# Designing a minibinder along the edge of a YraN family protein

The binder covers a patch of a YraN family protein from Actinomycetaceae that centres on an exposed strand. Helices and loops surround it, offering a mix of hydrophobic, polar and charged side chains.

Target sequence: MTATDERIDWRGTLGRAGEDCASRVVQECGYEVLARNWRNGTRGEIDLIARSSTRMTTFIEVKTRIGDRFGSGLEAVTHVKFTRIAQAAAAWCAANRPEAPIRFDVVSIEVSPSQAACLSRALESGHGAQWLRRNADITWCQGIQL

Starting minibinder, 94 residues: MAEGYDLEIRFEGSNAYLIFIRRRDGLKIIVELRDVPERDRTPRRILRRFVRDVERIHRAVREEAAEALREIEEAEDIEEAKRLAVEFMERFSL

In silico complex, binder last:
């Protein structure tokens, strides 16, 4: 078994666990998840589409990483390129005609390197999202300017 | 009573950031307020700007926003104003 094979498997599994975790976080805050991994052709993909209790639709990018600190959370607000998500969101709006304003968000999920082994075990057991929800540093940046 | 979140306010350049930190699990919700005029770069004015921005986007909360704006303006100190802003944020799941 090579490190390359495990690296590929871990990235995909971690990404899916992060998206599940983010979905739970927004639901716990009263949002309704309308879609996950929504695509319109090859123009882009939206990790989560959710709607607030005030009927605002938000298009959410989920980022899951090992090693970053809270300080870089504000940098995530300024460094996200939303070109492809904006294109996909426009297609969603054309198809779904939301009544109220739209918003673009980022949910950042950060895990300390010291917990990487625990995370690996949780991912292998199918409990990755639950582990992330309880142990990761989770930041929801609302209203990212495009 | 805003027992669910602590609120930190930070200024960076012409932008302000409201950082709501949920006490039970540490979830951070960050709201960026862009292009704040220099005269408005004080904590109380930023909290009122936050409520006004929500009102402009979500007309359904107009009465609640009007009450929150009045309460924040009349608050005894900044800690009370923060509590009122958190209560507003929690009510509307922002």
């Amino acid at each position: 078994m090579t490190a390359t094979d495990e690296r590929i498997d871990w990235r995909g599994t971690l990404g899916r666990a992060g998206e599940d975790c983010a979905s739970r976080v927004v639901q716990e805050c009263g949002y309704e998840v309308l879609a996950r991994n929504w695509r319109n052709g090859t123009r882009g993909e939206i990790d989560l589409i959710a709607r607030s209790s005030t009927r605002m639709t938000t298009f959410i990018e989920v980022k899951t990483r090992i090693g970053d600190r809270f300080g870089s959370g504000l940098e995530a607000v300024t460094h996200v390129k939303f070109t492809r998500i904006a294109q996909a969101a426009a297609a969603w709006c054309a198809a779904n005609r939301p009544e109220a304003p739209i918003r673009f968000d980022v949910v950042s999920i950060e895990v300390s390197p010291s917990q990487a082994a625990c995370l690996s075990r949780a991912l292998e057991s199918g409990h990755g999202a639950q582990w992330l929800r309880r142990n990761a540093d989770i930041t929801w940046c609302q209203g990212i300017q495009l | 009573m805003a027992e669910g979140y602590d609120l930190e306010i930070r200024f960076e350049g012409s932008n302000a950031y409201l950082i709501f930190i949920r006490r039970r699990d540490g979830l951070k919700i960050i709201v960026e307020l862009r292009d704040v005029p220099e005269r408005d770069r004080t904590p109380r004015r930023i909290l009122r700007r936050f409520v006004r921005d929500v009102e402009r986007i979500h007309r359904a909360v107009r009465e609640e926003a009007a009450e929150a704006l009045r309460e924040i303006e009349e608050a005894e100190d900044i800690e009370e104003a923060k509590r009122l802003a958190v209560e507003f944020m929690e009510r509307f799941s922002l």

Binder residues 28 and 30, in its third strand, form backbone hydrogen bonds with target I138, W140 and Q142. Binder Y17 and I30 rest on target L74, while a charged turn faces target E28 and R133.

Every structure and outcome here is computed, and none is measured in the lab. Each variant is built on the best design so far and compared with it.

## 1. Does Y17H/R34L weaken or strengthen predicted binding?

Neither; it's steady. The binder's smaller H17 ring still lies against target L74, while L34 gives up the arginine's contact with target Q145. Neither original side chain seems essential, but the starting design stays.

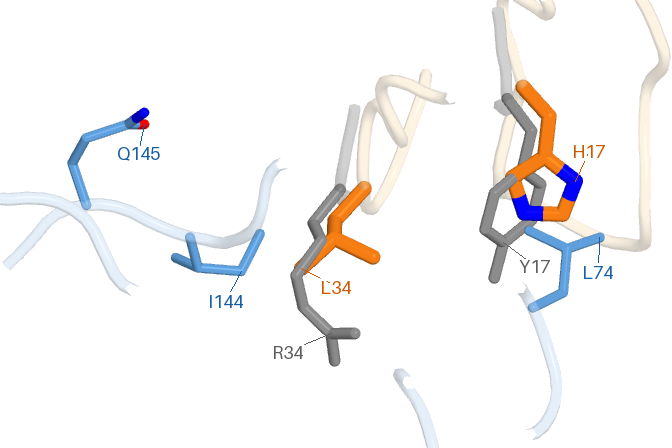
Y17H and R34L near target L74, I144 and Q145, with old side chains gray, new ones orange and target residues blue. Throughout, dashed lines are the polar contacts of just the one model drawn; a bond that most other predictions lack is treated as absent in the text.

## 2. Would L27I/I57V make the binder better?

Probably, yes. Binder I27 keeps the leucine's hydrophobic contacts with target V25 and I138, and its branched shape generally suits a strand. At the end of the first helix, V57 adds target M56 to the existing P101 contact. Either could explain the gain, which comes despite two lost hydrogen bonds at the binder's tail. Both mutations carry forward.

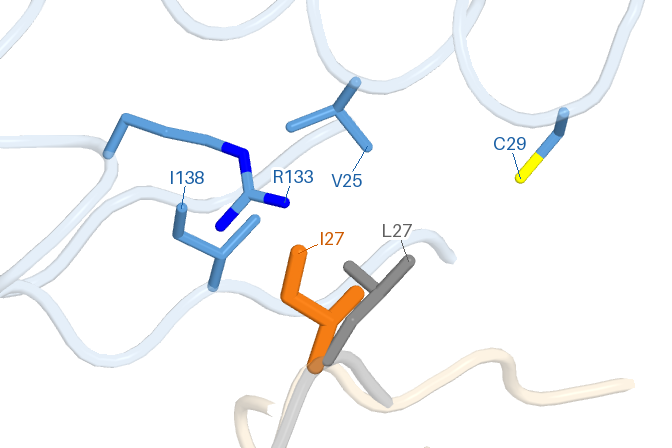
L27I beside target V25, C29, R133 and I138.

## 3. If we make R34T/H58Y, do we lose affinity?

Yes, predicted affinity falls sharply, and the complex has no reliable arrangement. Binder R34 and H58, both in loops, had touched target Q145 and T54 respectively. Position 34 already tolerated leucine, so the bulky tyrosine is the likelier suspect, though it isn't tested alone.

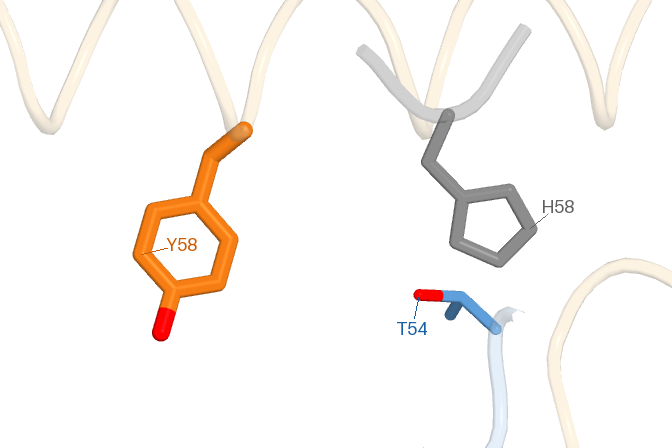
H58Y near target T54, with the variant laid onto the earlier design's pose.

## 4. I29N/V31S: good idea or bad idea for binding?

Bad idea; predicted binding drops steeply, leaving the binder's placement uncertain. Its I29 had rested on target W140 and Q142, while its V31 only grazed Q142. Swapping two strand-friendly hydrophobic residues for small polar ones may cost both packing and strand stability.

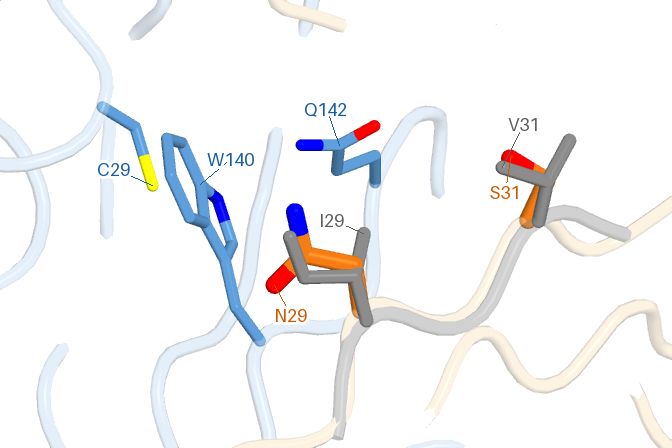
I29N and V31S near target C29, W140 and Q142.

## 5. Does R22H/V31Q weaken or strengthen predicted binding?

Neither; it holds level. Binder R22 and R24 both lose their salt bridges to target E28, but also their unfavorable closeness to target R133. Meanwhile, binder Q31 gains a hydrogen bond to target Q142. These effects may cancel, and the variant is not kept.

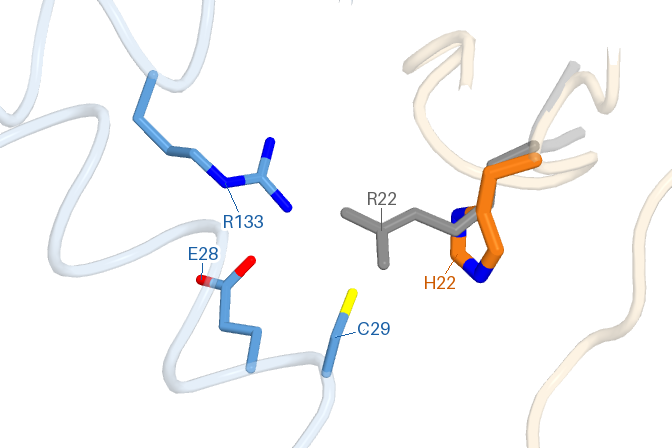
R22H near target E28, C29 and R133.

## 6. Would I27Y make the binder better?

Probably not; it looks far worse, with no dependable model of the complex. This lone mutation replaces the binder isoleucine nestled against target V25 and I138. A spot that accepts leucine and isoleucine seems too tight for a long ring with a polar tip.

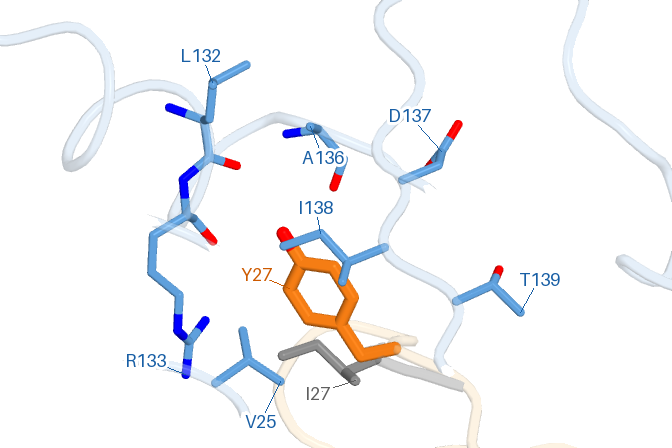
I27Y laid onto the earlier design's pose, amid target V25, R133, I138 and their neighbors.

## 7. If we make H58R/L94A, do we lose affinity?

Yes, modelled affinity falls a long way. Binder R58 keeps the contact with target T54, adds a hydrogen bond to it and reaches M56, but also brings its positive charge near target R103. That repulsion may outweigh the extra contacts. The binder's last residue makes only faint contacts before and after, yet could share the blame.

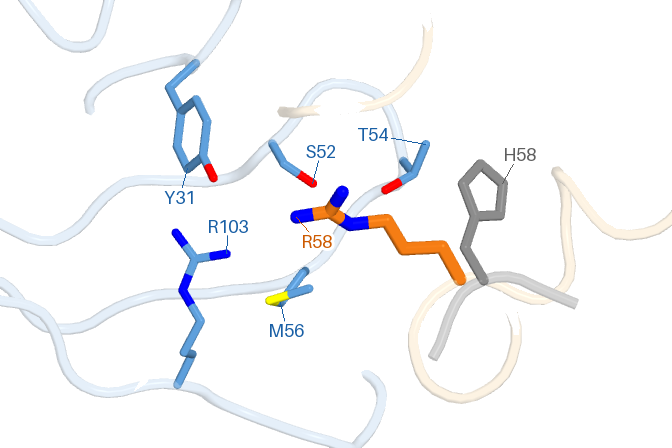
H58R among target Y31, T54, M56 and R103.

## 8. R24F/K28V: good idea or bad idea for binding?

Bad idea; expected binding plunges, and no convincing complex emerges. Binder F24 cannot replace the arginine's salt bridge to target E28. Valine removes the binder lysine that lay across target T139, in the paired strand. Both mutations relieve like-charge encounters, with target R133 and R69 respectively, but that is apparently not enough.

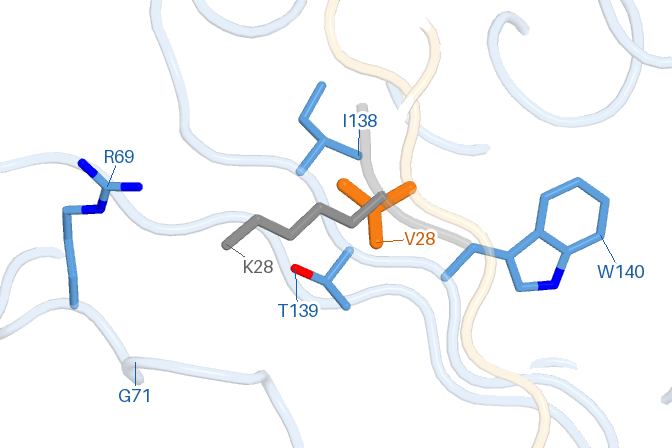
K28V laid onto the earlier design's pose, near target R69, I138, T139 and W140.

## 9. Does I19F/K28S weaken or strengthen predicted binding?

It weakens it greatly. Binder I19 only brushed target S72, whereas F19 settles on L74. Binder S28 retains the backbone pairing and the contact with target T139. Binder R24 loses its salt bridge, but that also happened harmlessly in variant 5, so the contacts leave this drop unexplained.

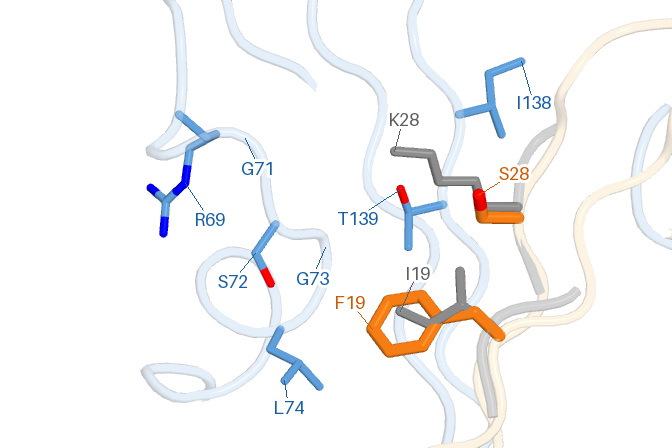
K28S and I19F near target R69, S72, L74 and T139.

## 10. Would L94E make the binder better?

Probably not; it looks worse. The binder's terminal leucine only skimmed the target, while glutamate presses on target C29 and forms a backbone hydrogen bond with S53. Placing another negative charge against a fairly nonpolar spot may cost more than those contacts return.

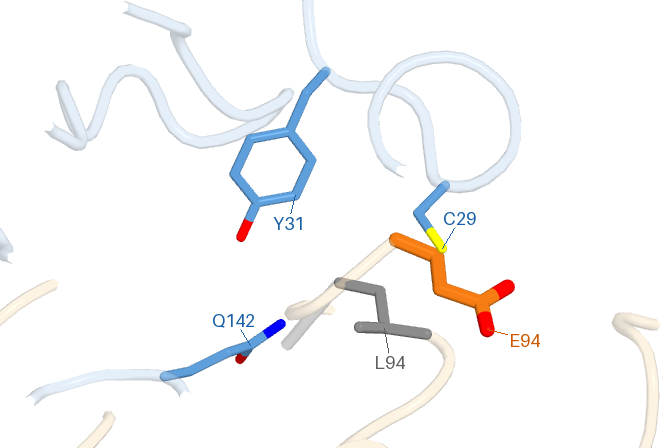
L94E near target C29, Y31 and Q142.

## 11. If we make H58N, do we lose affinity?

No, we are predicted to gain it, and N58 carries forward. The binder's histidine sat against target T54, whereas the smaller asparagine hardly reaches it. Together with the tyrosine and arginine variants, this suggests that the loop does better with little bulk here.

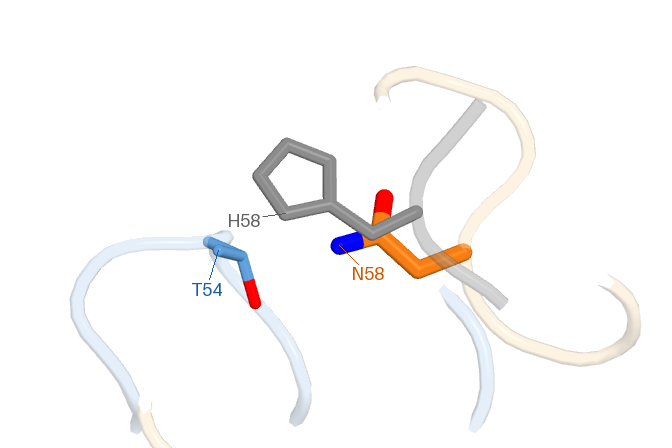
H58N beside target T54.

## 12. K28I/L94F: good idea or bad idea for binding?

Bad idea; computed binding drops heavily. Binder I28 preserves the backbone bonds and the contact with target T139, and F94 leans on target Q142 more than leucine did. Nothing here accounts for the loss. All three replacements of binder K28 have fared badly, though always alongside another mutation.

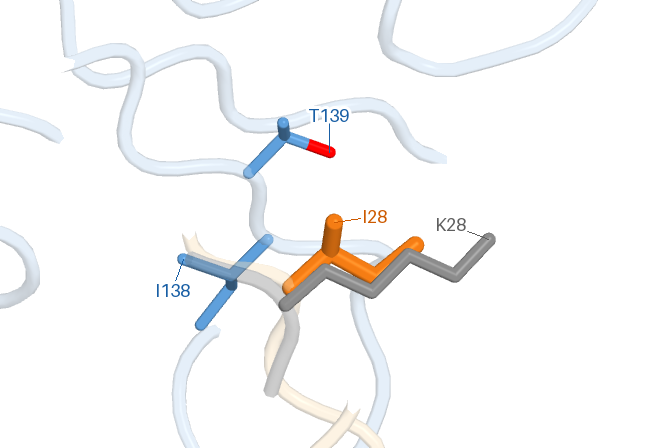
K28I beside target I138 and T139.

## 13. Does I27L/I29S weaken or strengthen predicted binding?

It weakens it severely. Binder L27 restores the starting residue and still meets target V25 and I138. Binder S29, however, can scarcely reach target W140 and Q142, and binder R24 loses its salt bridge. As in variant 4, lost hydrophobic cover over W140 is a plausible cause.

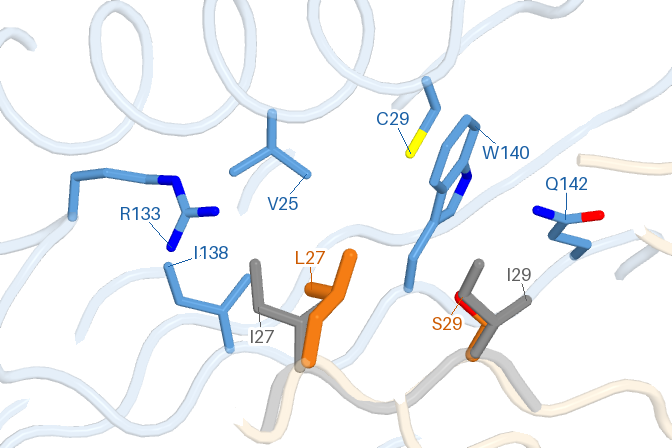
I27L and I29S near target V25, I138, W140 and Q142.

## 14. Would V31R/S93A make the binder better?

Probably, yes, and both mutations stay. Where valine made glancing contact, binder R31 lies along target Q142 and hydrogen-bonds to it, despite the nearby positive charge of target R103. Binder A93 loses a backbone hydrogen bond to target Y31, but alanine generally favors a helix like the one it ends. Either mutation could be responsible.

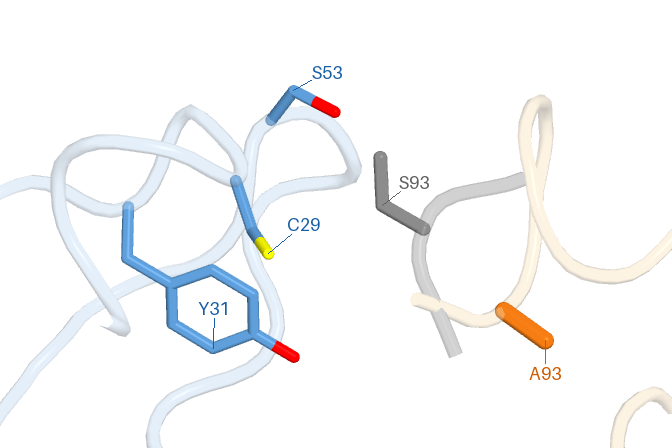
S93A near target C29, Y31 and S53.

## 15. If we make L33A/E90R, do we lose affinity?

No, modelled affinity rises, making this the best design so far. Neither binder position, in the third strand and last helix respectively, has a lasting target contact before or after. A hydrogen bond between binder N58 and target T54 even disappears. The benefit may come indirectly, through the binder's own fold.

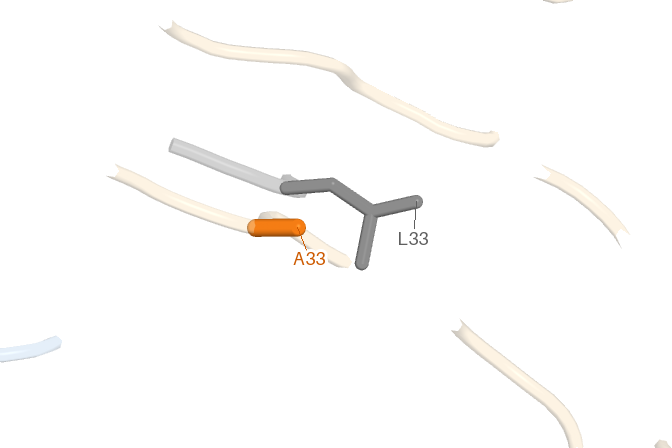
L33A, with no target residue close enough to draw.

## 16. E32K/L94R: good idea or bad idea for binding?

Bad idea; predicted binding drops. Binder K32 trades faint contacts for a salt bridge with target E75. Binder R94 keeps its backbone bond to target Y31 and adds contact with C29. Elsewhere, binder E12 and I19 reach target L74 while binder V57 leaves M56, perhaps reflecting an unfavorable shift in seating.

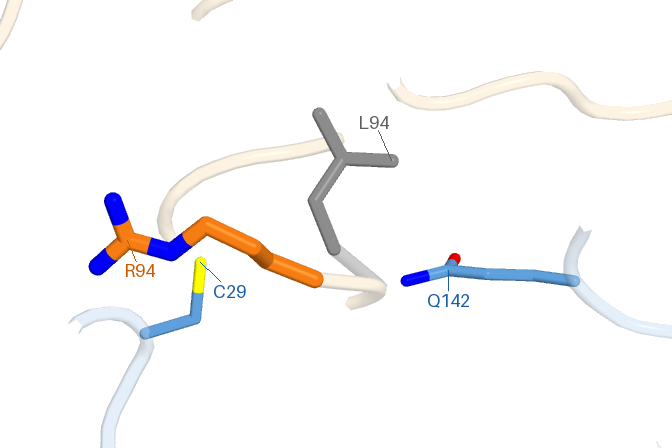
L94R near target C29 and Q142.

## 17. Does R31I/L94M weaken or strengthen predicted binding?

It weakens it. Binder I31 loses the arginine's hydrogen bond and close fit to target Q142, while M94 exchanges a backbone bond to target Y31 for contact with C29. Either loss could matter, and new contacts from binder E12 and I19 to target L74 don't appear to compensate.

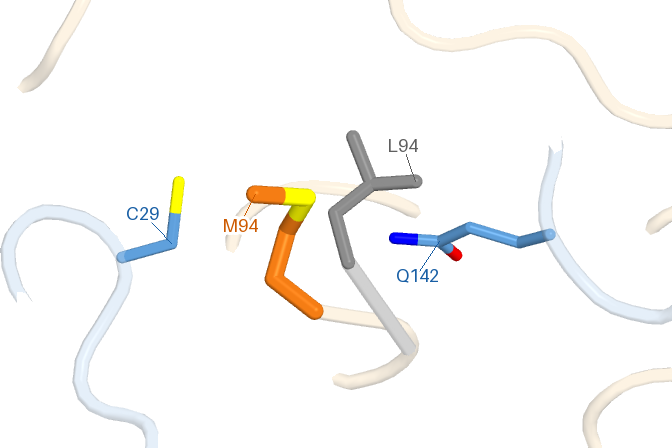
L94M near target C29 and Q142.

## The resulting design

The overall best is variant 15, carrying L27I/V31R/L33A/I57V/H58N/E90R/S93A. It is predicted to bind far better than the start, with a confidently modelled interface.

Final sequence: MAEGYDLEIRFEGSNAYLIFIRRRDGIKIIREARDVPERDRTPRRILRRFVRDVERVNRAVREEAAEALREIEEAEDIEEAKRLAVEFMRRFAL

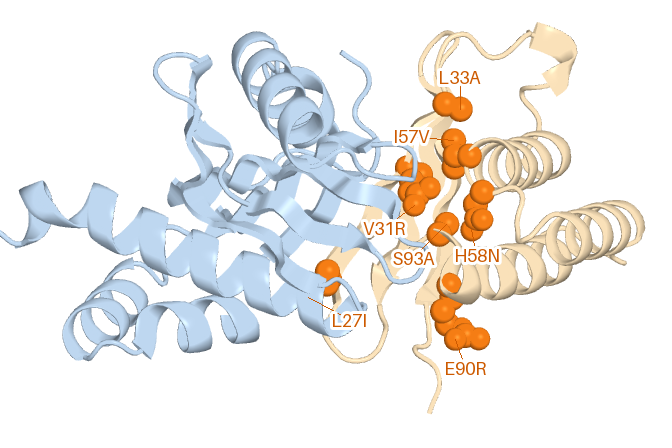
The whole final complex, with the target pale blue, the binder pale orange and side chains that differ from the start as orange spheres.

## What this target wants

The predictions favor a binder strand paired with target I138 through Q142 and lined with aliphatic side chains: binder I27 on target V25 and I138, binder I29 on W140, and binder I30 on L74 and C141. They also favor keeping binder K28 and placing arginine at 31 to reach target Q142, though neither is tested in isolation.

Around that strand, the favored design has V57 against target M56 and P101, a small polar residue at 58, and leucine at 94. Its R22, R24 and D25 form salt bridges with target E28 and R133, although the arginines' bridges appear negotiable.

The predictions argue against tyrosine at binder position 27 and glutamate at 94 and, less directly, against small polar residues at 29 and bulky ones at 58. Extra contacts alone are a poor guide, since several variants gain them and still lose predicted affinity.